Researcher: The target is a DUF4286 domain-containing protein from Mucilaginibacter.

Target sequence: MIIYNETFVVDEGIHEQWLAWVKENHIANIIATGDFQSHQILRVLNSPNEGVTYCIQYFTDHVDKHEHFMLYHMNPLHIAHNQQFENRFVLFNTLMEQIN

Starting binder: SNVKGAISMQVALKGGAAVVLDANDLSKEAVKEFFKELAKEFPKKAEALEKVAKKMLSLLEKNGGKLTHAEKIELLAEILKIIKENQ

In silico complex, binder last:
């Protein structure tokens, strides 16, 4: 299983609004591309004092699906998210393989 | 071929674009360029951003050109503290 992980550090003042919005918009739109089979949302415990840190992980059995998402869908979806939350978050992403 | 930005650290700019640091290119020049672009967006914060840039370069040197997951989160949290307004 291939895991596309997005780690967000979100401003504490709006992190609950951000979570509600991404569930209804960002995550829903990423799943709607058909490139990923499922997702999960994690809150990182023992993170830095600044912000609230979330991971949103998207699962696929083909690395080519992640490449298709990056080529055709990622940029416009991230632009829409970023316009909604300017200056209220930072992000890093990683690509992982499930070993178990 | 690899798609650029597939593994990256990102900070949003006005209008929804982002300054992107590609995890496959964590050179001194790429890190300096990333923070120069941030300083253009947040010019009153340039000195604070330079301190984070120096911290990132120090960690990269210590870690042989890589950052741990925890180091990425901490560096991003420091950037967020600098760039957020009126909370």
């Amino acid at each position: 299983m291939i895991i596309y992980n997005e780690t967000f550090v979100v401003d504490e003042g709006i992190h609950e609004q951000w979570l509600a919005w991404v569930k209804e918009n960002h995550i829903a739109n990423i799943i709607a591309t058909g490139d990923f089979q499922s997702h999960q949302i994690l809150r990182v415990l023992n993170s830095p004092n600044e912000g609230v840190t979330y991971c949103i992980q998207y699962f696929t059995d083909h690395v080519d699906k992640h490449e298709h998402f990056m080529l055709y869908h990622m940029n416009p979806l991230h632009i829409a998210h970023n316009q909604q939350f300017e200056n209220r978050f930072v992000l890093f992403n990683t690509l992982m393989e499930q070993i178990n | 071929s690899n798609v650029k930005g597939a593994i990256s650290m990102q900070v949003a700019l006005k209008g929804g674009a982002a300054v992107v640091l590609d995890a496959n290119d964590l050179s001194k020049e790429a890190v300096k360029e990333f923070f120069k672009e941030l300083a253009k967006e947040f010019p009153k914060k340039a000195e604070a951003l330079e301190k984070v840039a120096k911290k990132m370069l120090s960690l990269l040197e210590k870690n042989g050109g890589k950052l741990t997951h925890a180091e990425k989160i901490e560096l991003l949290a420091e950037i967020l503290k600098i760039i957020k307004e009126n909370q």

Modeller: All structures and binding effects here are computed, not measured.

Researcher: The first candidate is G5N+I83L. Binder loop residue G5 grazes target M70 and N93, while I83, in helix 3, rests on target N87. Should the pair go into affinity maturation?

Modeller: No; it seems to undermine predicted binding severely. Neither new residue keeps a steady target contact, which may explain the drop, though their effects can't be separated.

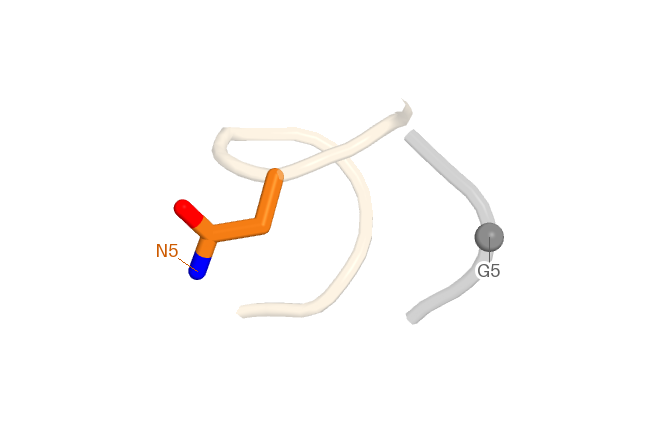
G5N, with the old binder overlaid on the new pose and no target residue near enough to draw; close-ups show old side chains gray, new ones orange and target residues blue. Only one of the repeated predictions is pictured each time, with dashes for its possible hydrogen bonds; only those that persist from model to model count as bonds in the text.

Researcher: M9, in binder strand 1, packs against target F92, and E74, in helix 3, brushes target P48. True or false: M9V+E74D would outperform the starting template.

Modeller: False, it is predicted to underperform. D74 still brushes P48, but V9 only skims target L91 and F92. Valine's shorter reach may contribute.

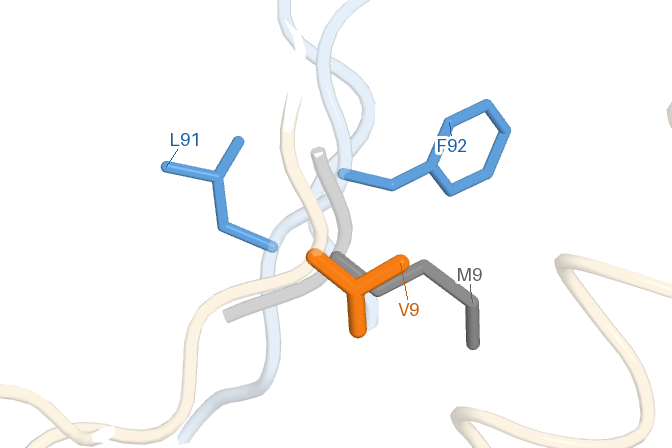
M9V with target L91 and F92.

Researcher: Binder strand residue V11 lightly touches target V90, as terminal Q87 does target R88. Is binding impaired by V11L+Q87K?

Modeller: Yes, impaired in the prediction. L11 now packs against V90, while K87 has no steady partner. Lysine's positive charge may be unwelcome near arginine.

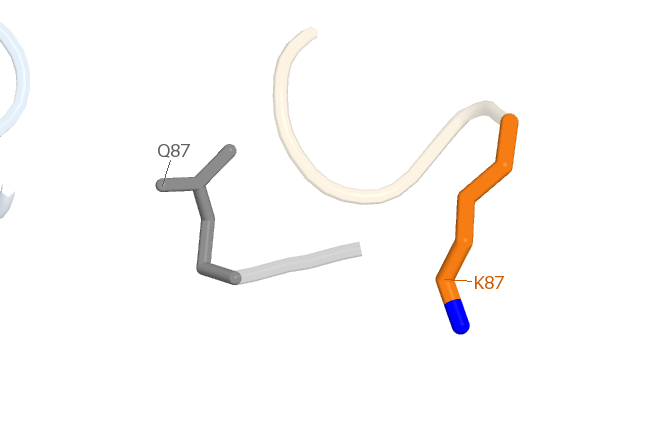
Q87K, with the old binder overlaid on the new pose and no target residue close enough to draw.

Researcher: Binder loop residue V3 sits against target M70, and I7, in strand 1, against target T94. Does V3N+I7V bind less or more avidly than the template?

Modeller: More avidly, by prediction, so it becomes the template. N3 only grazes M70, while V7 contacts target F92 as well as T94. A smaller residue may fit position 7 better, but either mutation could be responsible.

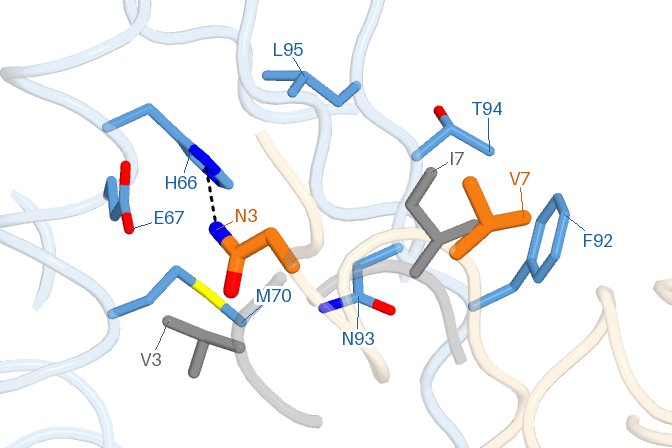
V3N+I7V with target M70, F92 and T94.

Researcher: Binder loop residue A6 skims target H66, M70 and N93 through L95. Is A6Q a stronger binder?

Modeller: No, it's predicted to be weaker. Q6 no longer reaches H66, and binder G15 loses its backbone hydrogen bond to target E86. The longer side chain may shift the binder's seating.

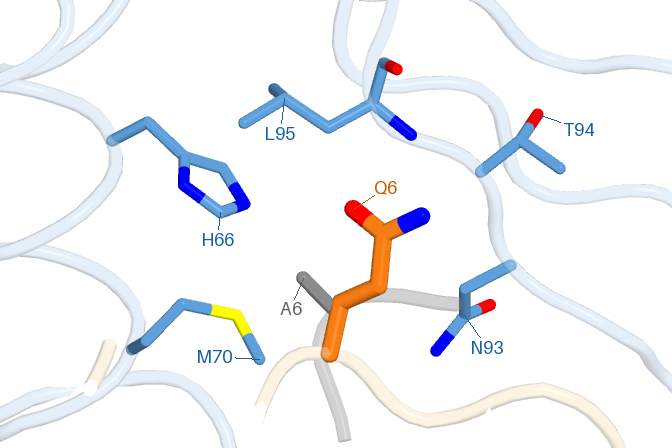
A6Q with target H66, M70 and N93 through L95.

Researcher: A6N+L76Y changes that alanine and a helix 3 leucine lying on target V90 and F92. Should it go forward?

Modeller: No; modelled binding falls sharply. Y76 adds target L91, but binder G16 loses its hydrogen bond to target N82, and binder I73 and L80 lose some packing. Added bulk at either site may displace neighbours.

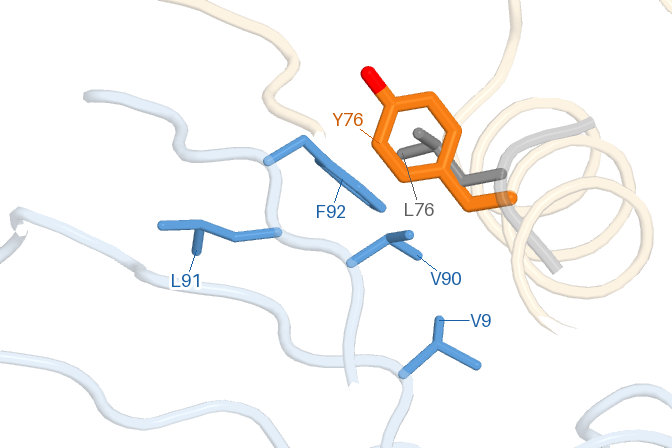
L76Y with target V9, V90, L91 and F92.

Researcher: G16, in binder strand 2, hydrogen-bonds through its backbone to target N82. True or false: G16S would outperform the template.

Modeller: False, it is expected to bind far more weakly. S16 meets target I79 and Q83, but the N82 bond disappears, as does binder G15's bond to Q83. Glycine probably permits a backbone shape that serine resists.

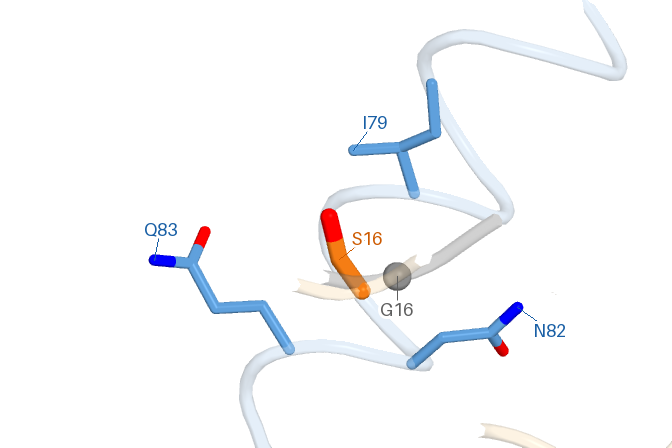
G16S with target I79, N82 and Q83.

Researcher: Binder G5 brushes target N93, and V7 rests on target F92 and T94. Is binding impaired by G5D+V7I?

Modeller: Yes, predicted binding is impaired. D5 has no steady contact, and the restored isoleucine loses F92. That fits a preference for less bulk at position 7, without isolating it.

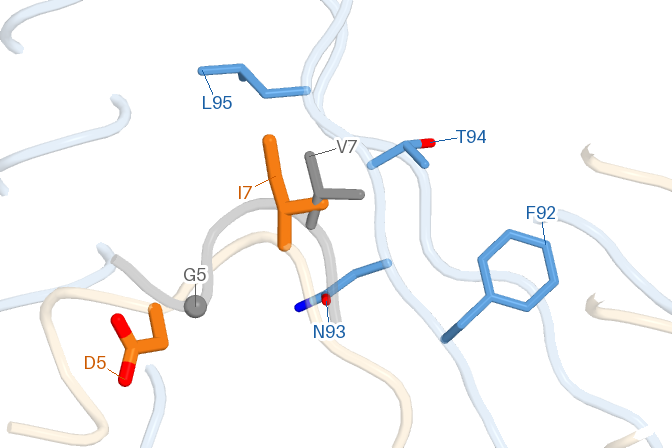
G5D+V7I with target F92 through L95.

Researcher: V7N puts a polar amide in place of that valine on target F92 and T94. Does it bind less or more avidly?

Modeller: More avidly in the prediction, and V7N joins the template. N7 touches the target only lightly, but binder A6 gains backbone-to-backbone hydrogen bonds with target T94 and L95. Extended strand pairing plausibly outweighs binder S8 losing some bonding to target N93.

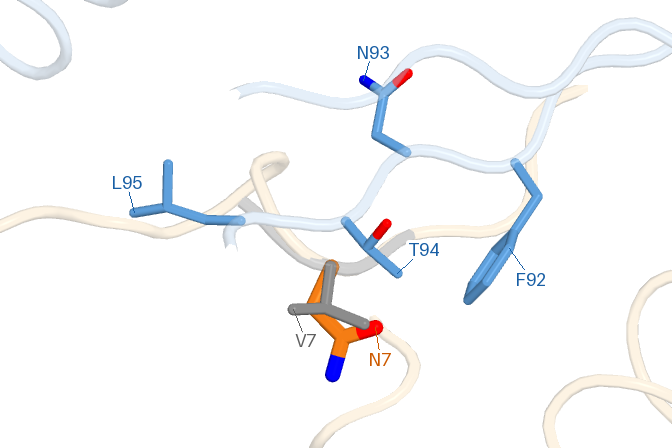
V7N with target F92 through L95.

Researcher: Binder N3 now grazes target H66 and L95, and E74 leans on target P48. Is N3T+E74L a stronger binder?

Modeller: No, it's predicted to bind about as well, so the template stays. T3 packs against L95 and L74 adds target N49, but binder I73 and A77 leave P48. Gains and losses may cancel.

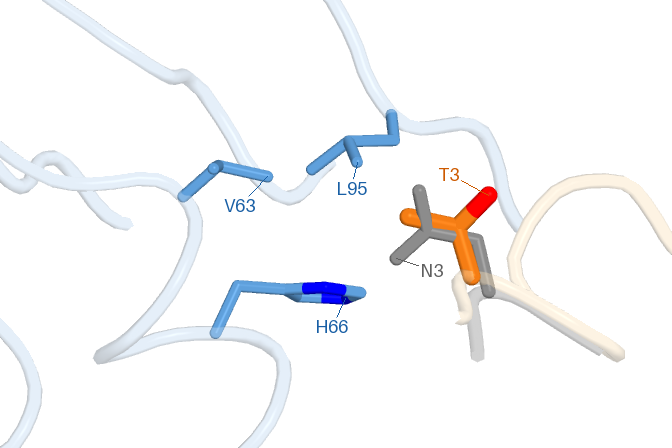
N3T with target V63, H66 and L95.

Researcher: I83A trims the helix 3 side chain resting on target N87. Should it go into affinity maturation?

Modeller: No; it seems to undermine computed binding. A83 still meets N87, but binder A6 loses its bond to target T94, and binder I73 and A77 leave target P48. Isoleucine's shape may help seat the helix.

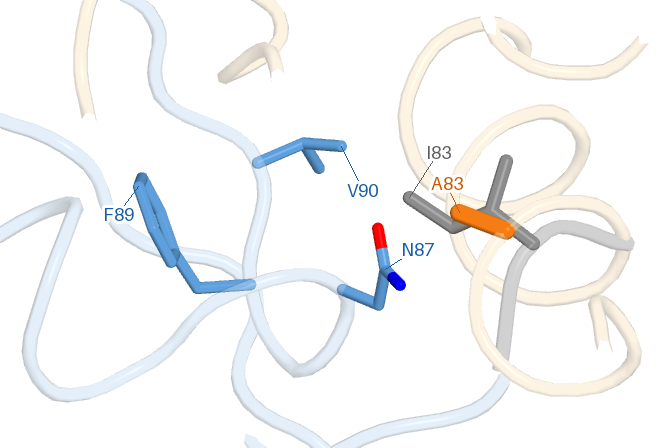
I83A with target N87, F89 and V90.

Researcher: Binder I79, also in helix 3, just reaches target V90. True or false: I79Y would outperform the template.

Modeller: False, it is predicted to underperform. Y79 still only grazes V90, so the larger ring adds no packing there. The contacts don't clearly explain the loss.

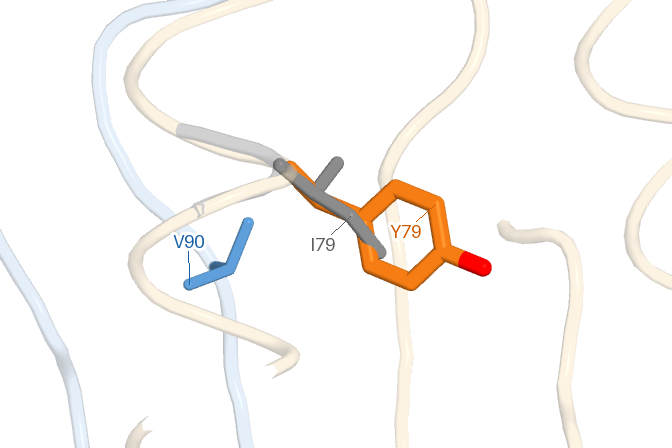
I79Y with target V90.

Researcher: Binder L80 nestles among target V9, V10, R88, F89 and V90. Is binding impaired by L80P?

Modeller: Yes, severely in the prediction, and no reliable bound arrangement emerges. Proline lacks leucine's reach and the backbone hydrogen that helices need, so it probably disrupts both packing and helix 3.

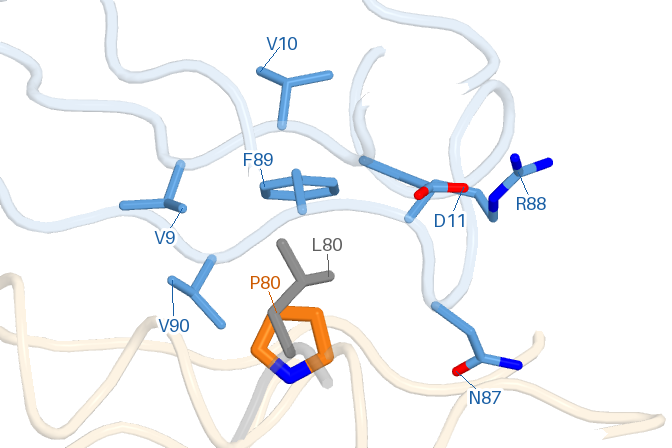
L80P with target V9, V10 and R88 through V90.

Researcher: Binder G5 now makes a backbone hydrogen bond to target N93, while I79 skims target V90. Does G5L+I79L bind less or more avidly?

Modeller: Less avidly, as modelled. L5 keeps the bond and reaches target M74, and L79 still skims V90. However, binder G15 and F42 lose contacts with target E86 and N87 respectively, suggesting an unfavorable shift.

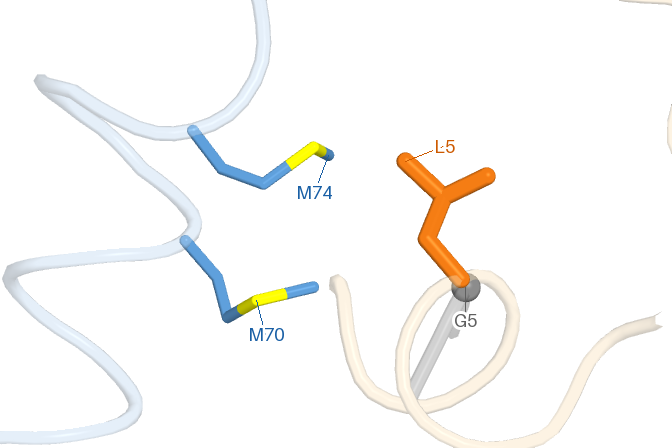
G5L with target M70 and M74.

Researcher: H69, in binder helix 3, lies against target F92. Is H69D a stronger binder?

Modeller: No, predicted binding is about equal, and the template stays. D69 also contacts F92, so the histidine ring appears dispensable.

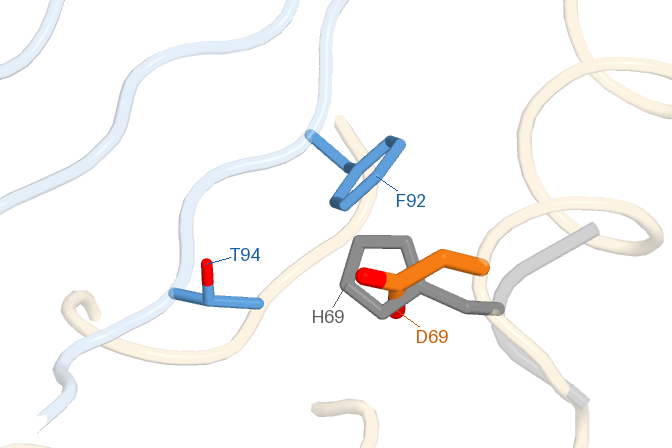
H69D with target F92 and T94.

Researcher: Binder A6 pairs with the backbone of target T94 and L95, and loop residue A23 brushes target F92. Should A6E+A23R go forward?

Modeller: No; predicted binding drops steeply. E6 packs against target H66 and loses the pairing, while R23 finds no steady partner. Losing those bonds is a plausible cause, though A23R may contribute.

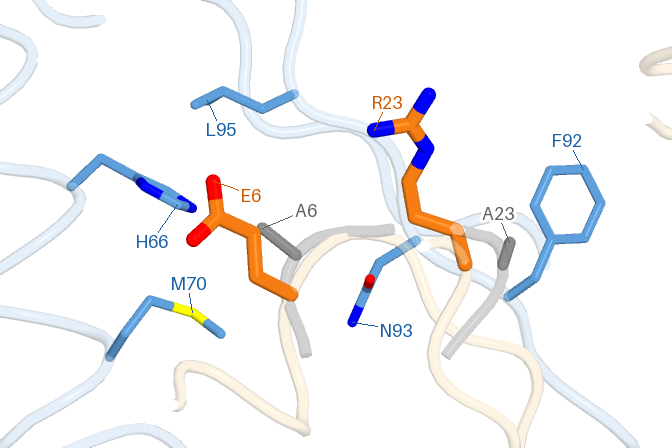
A6E+A23R with target H66, F92 and L95.

Researcher: K81, in binder helix 3, rests against target E50. True or false: K81H would outperform the template.

Modeller: False, the two are predicted to tie, so lysine stays. H81 adds a hydrogen bond to E50, perhaps offset by the binder's lost contacts at target T94 and P48.

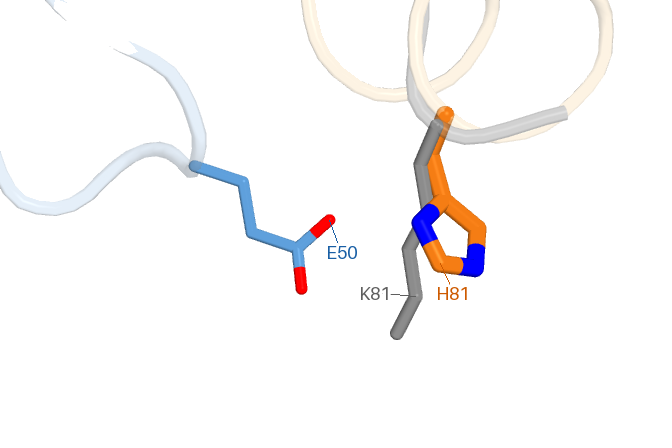
K81H with target E50.

Researcher: G5D alone replaces the glycine bonded to target N93. Is binding impaired?

Modeller: No, it's preserved in the prediction, and the template is unchanged. D5 keeps the backbone bond, which apparently doesn't require glycine.

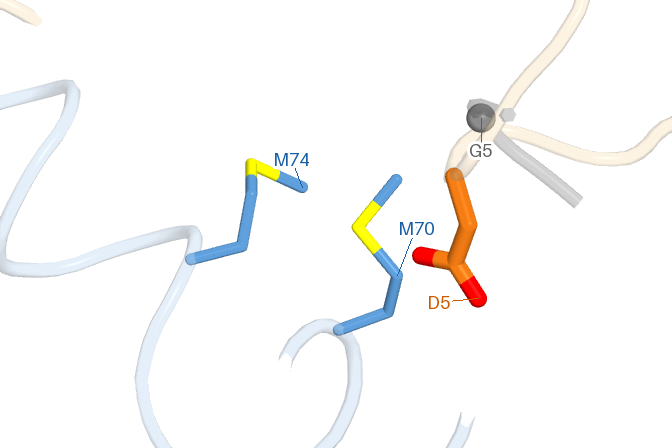
G5D with target M70 and M74.

Researcher: G5D+K32R combines that mutation with one in binder helix 1, where K32 has no steady target contact. Does this candidate bind less or more avidly?

Modeller: About equally avidly, by prediction, so neither is kept. R32 stays unengaged, and D5 merely grazes target M70. Binder N7 and S8 gain backbone bonds to target N93, possibly compensating.

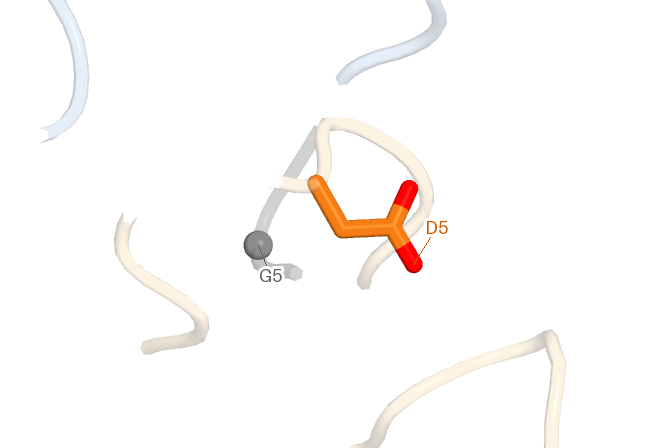
G5D, with the old binder overlaid on the new pose and no target residue close enough to draw.

Researcher: Which design is best overall?

Modeller: The template carrying V3N+I7N, predicted to bind far better than the start: SNNKGANSMQVALKGGAAVVLDANDLSKEAVKEFFKELAKEFPKKAEALEKVAKKMLSLLEKNGGKLTHAEKIELLAEILKIIKENQ

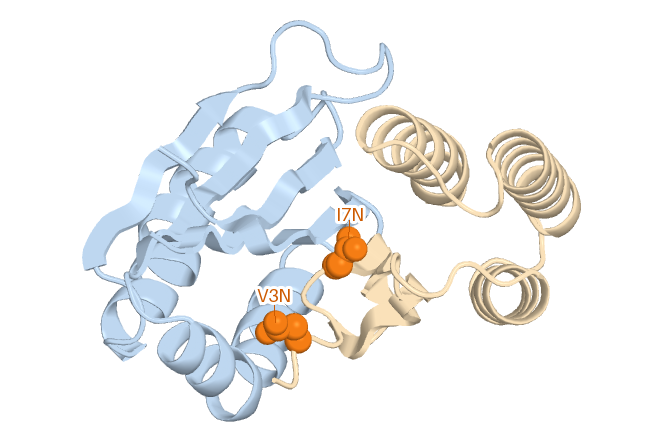
The final complex, target pale blue and binder pale orange, with the side chains changed by V3N+I7N as orange spheres.

Researcher: What does this target want from a binder?

Modeller: The predictions favor backbone pairing between binder A6, S8 and Q10 and the target strand spanning L91 to L95. Alanine suits position 6, and compact, polar asparagine beats valine at 7. Binder G15 and G16 supply backbone bonds to target N82, Q83 and E86, with glycine strongly preferred over serine at 16.

They also favor keeping hydrophobic binder M9, I73, L76 and L80 against the target sheet around V90 and F92, and isoleucine at 83 beside target N87. Positively charged binder K84 forms salt bridges with target D11 and E50, though no candidate tests it.

Binder positions 69 and 81 tolerate the replacements tried, and 5 accepts aspartate. The predictions discourage larger residues at 6, tyrosine at 79, proline at 80, and gaining side-chain packing at the expense of backbone hydrogen bonds.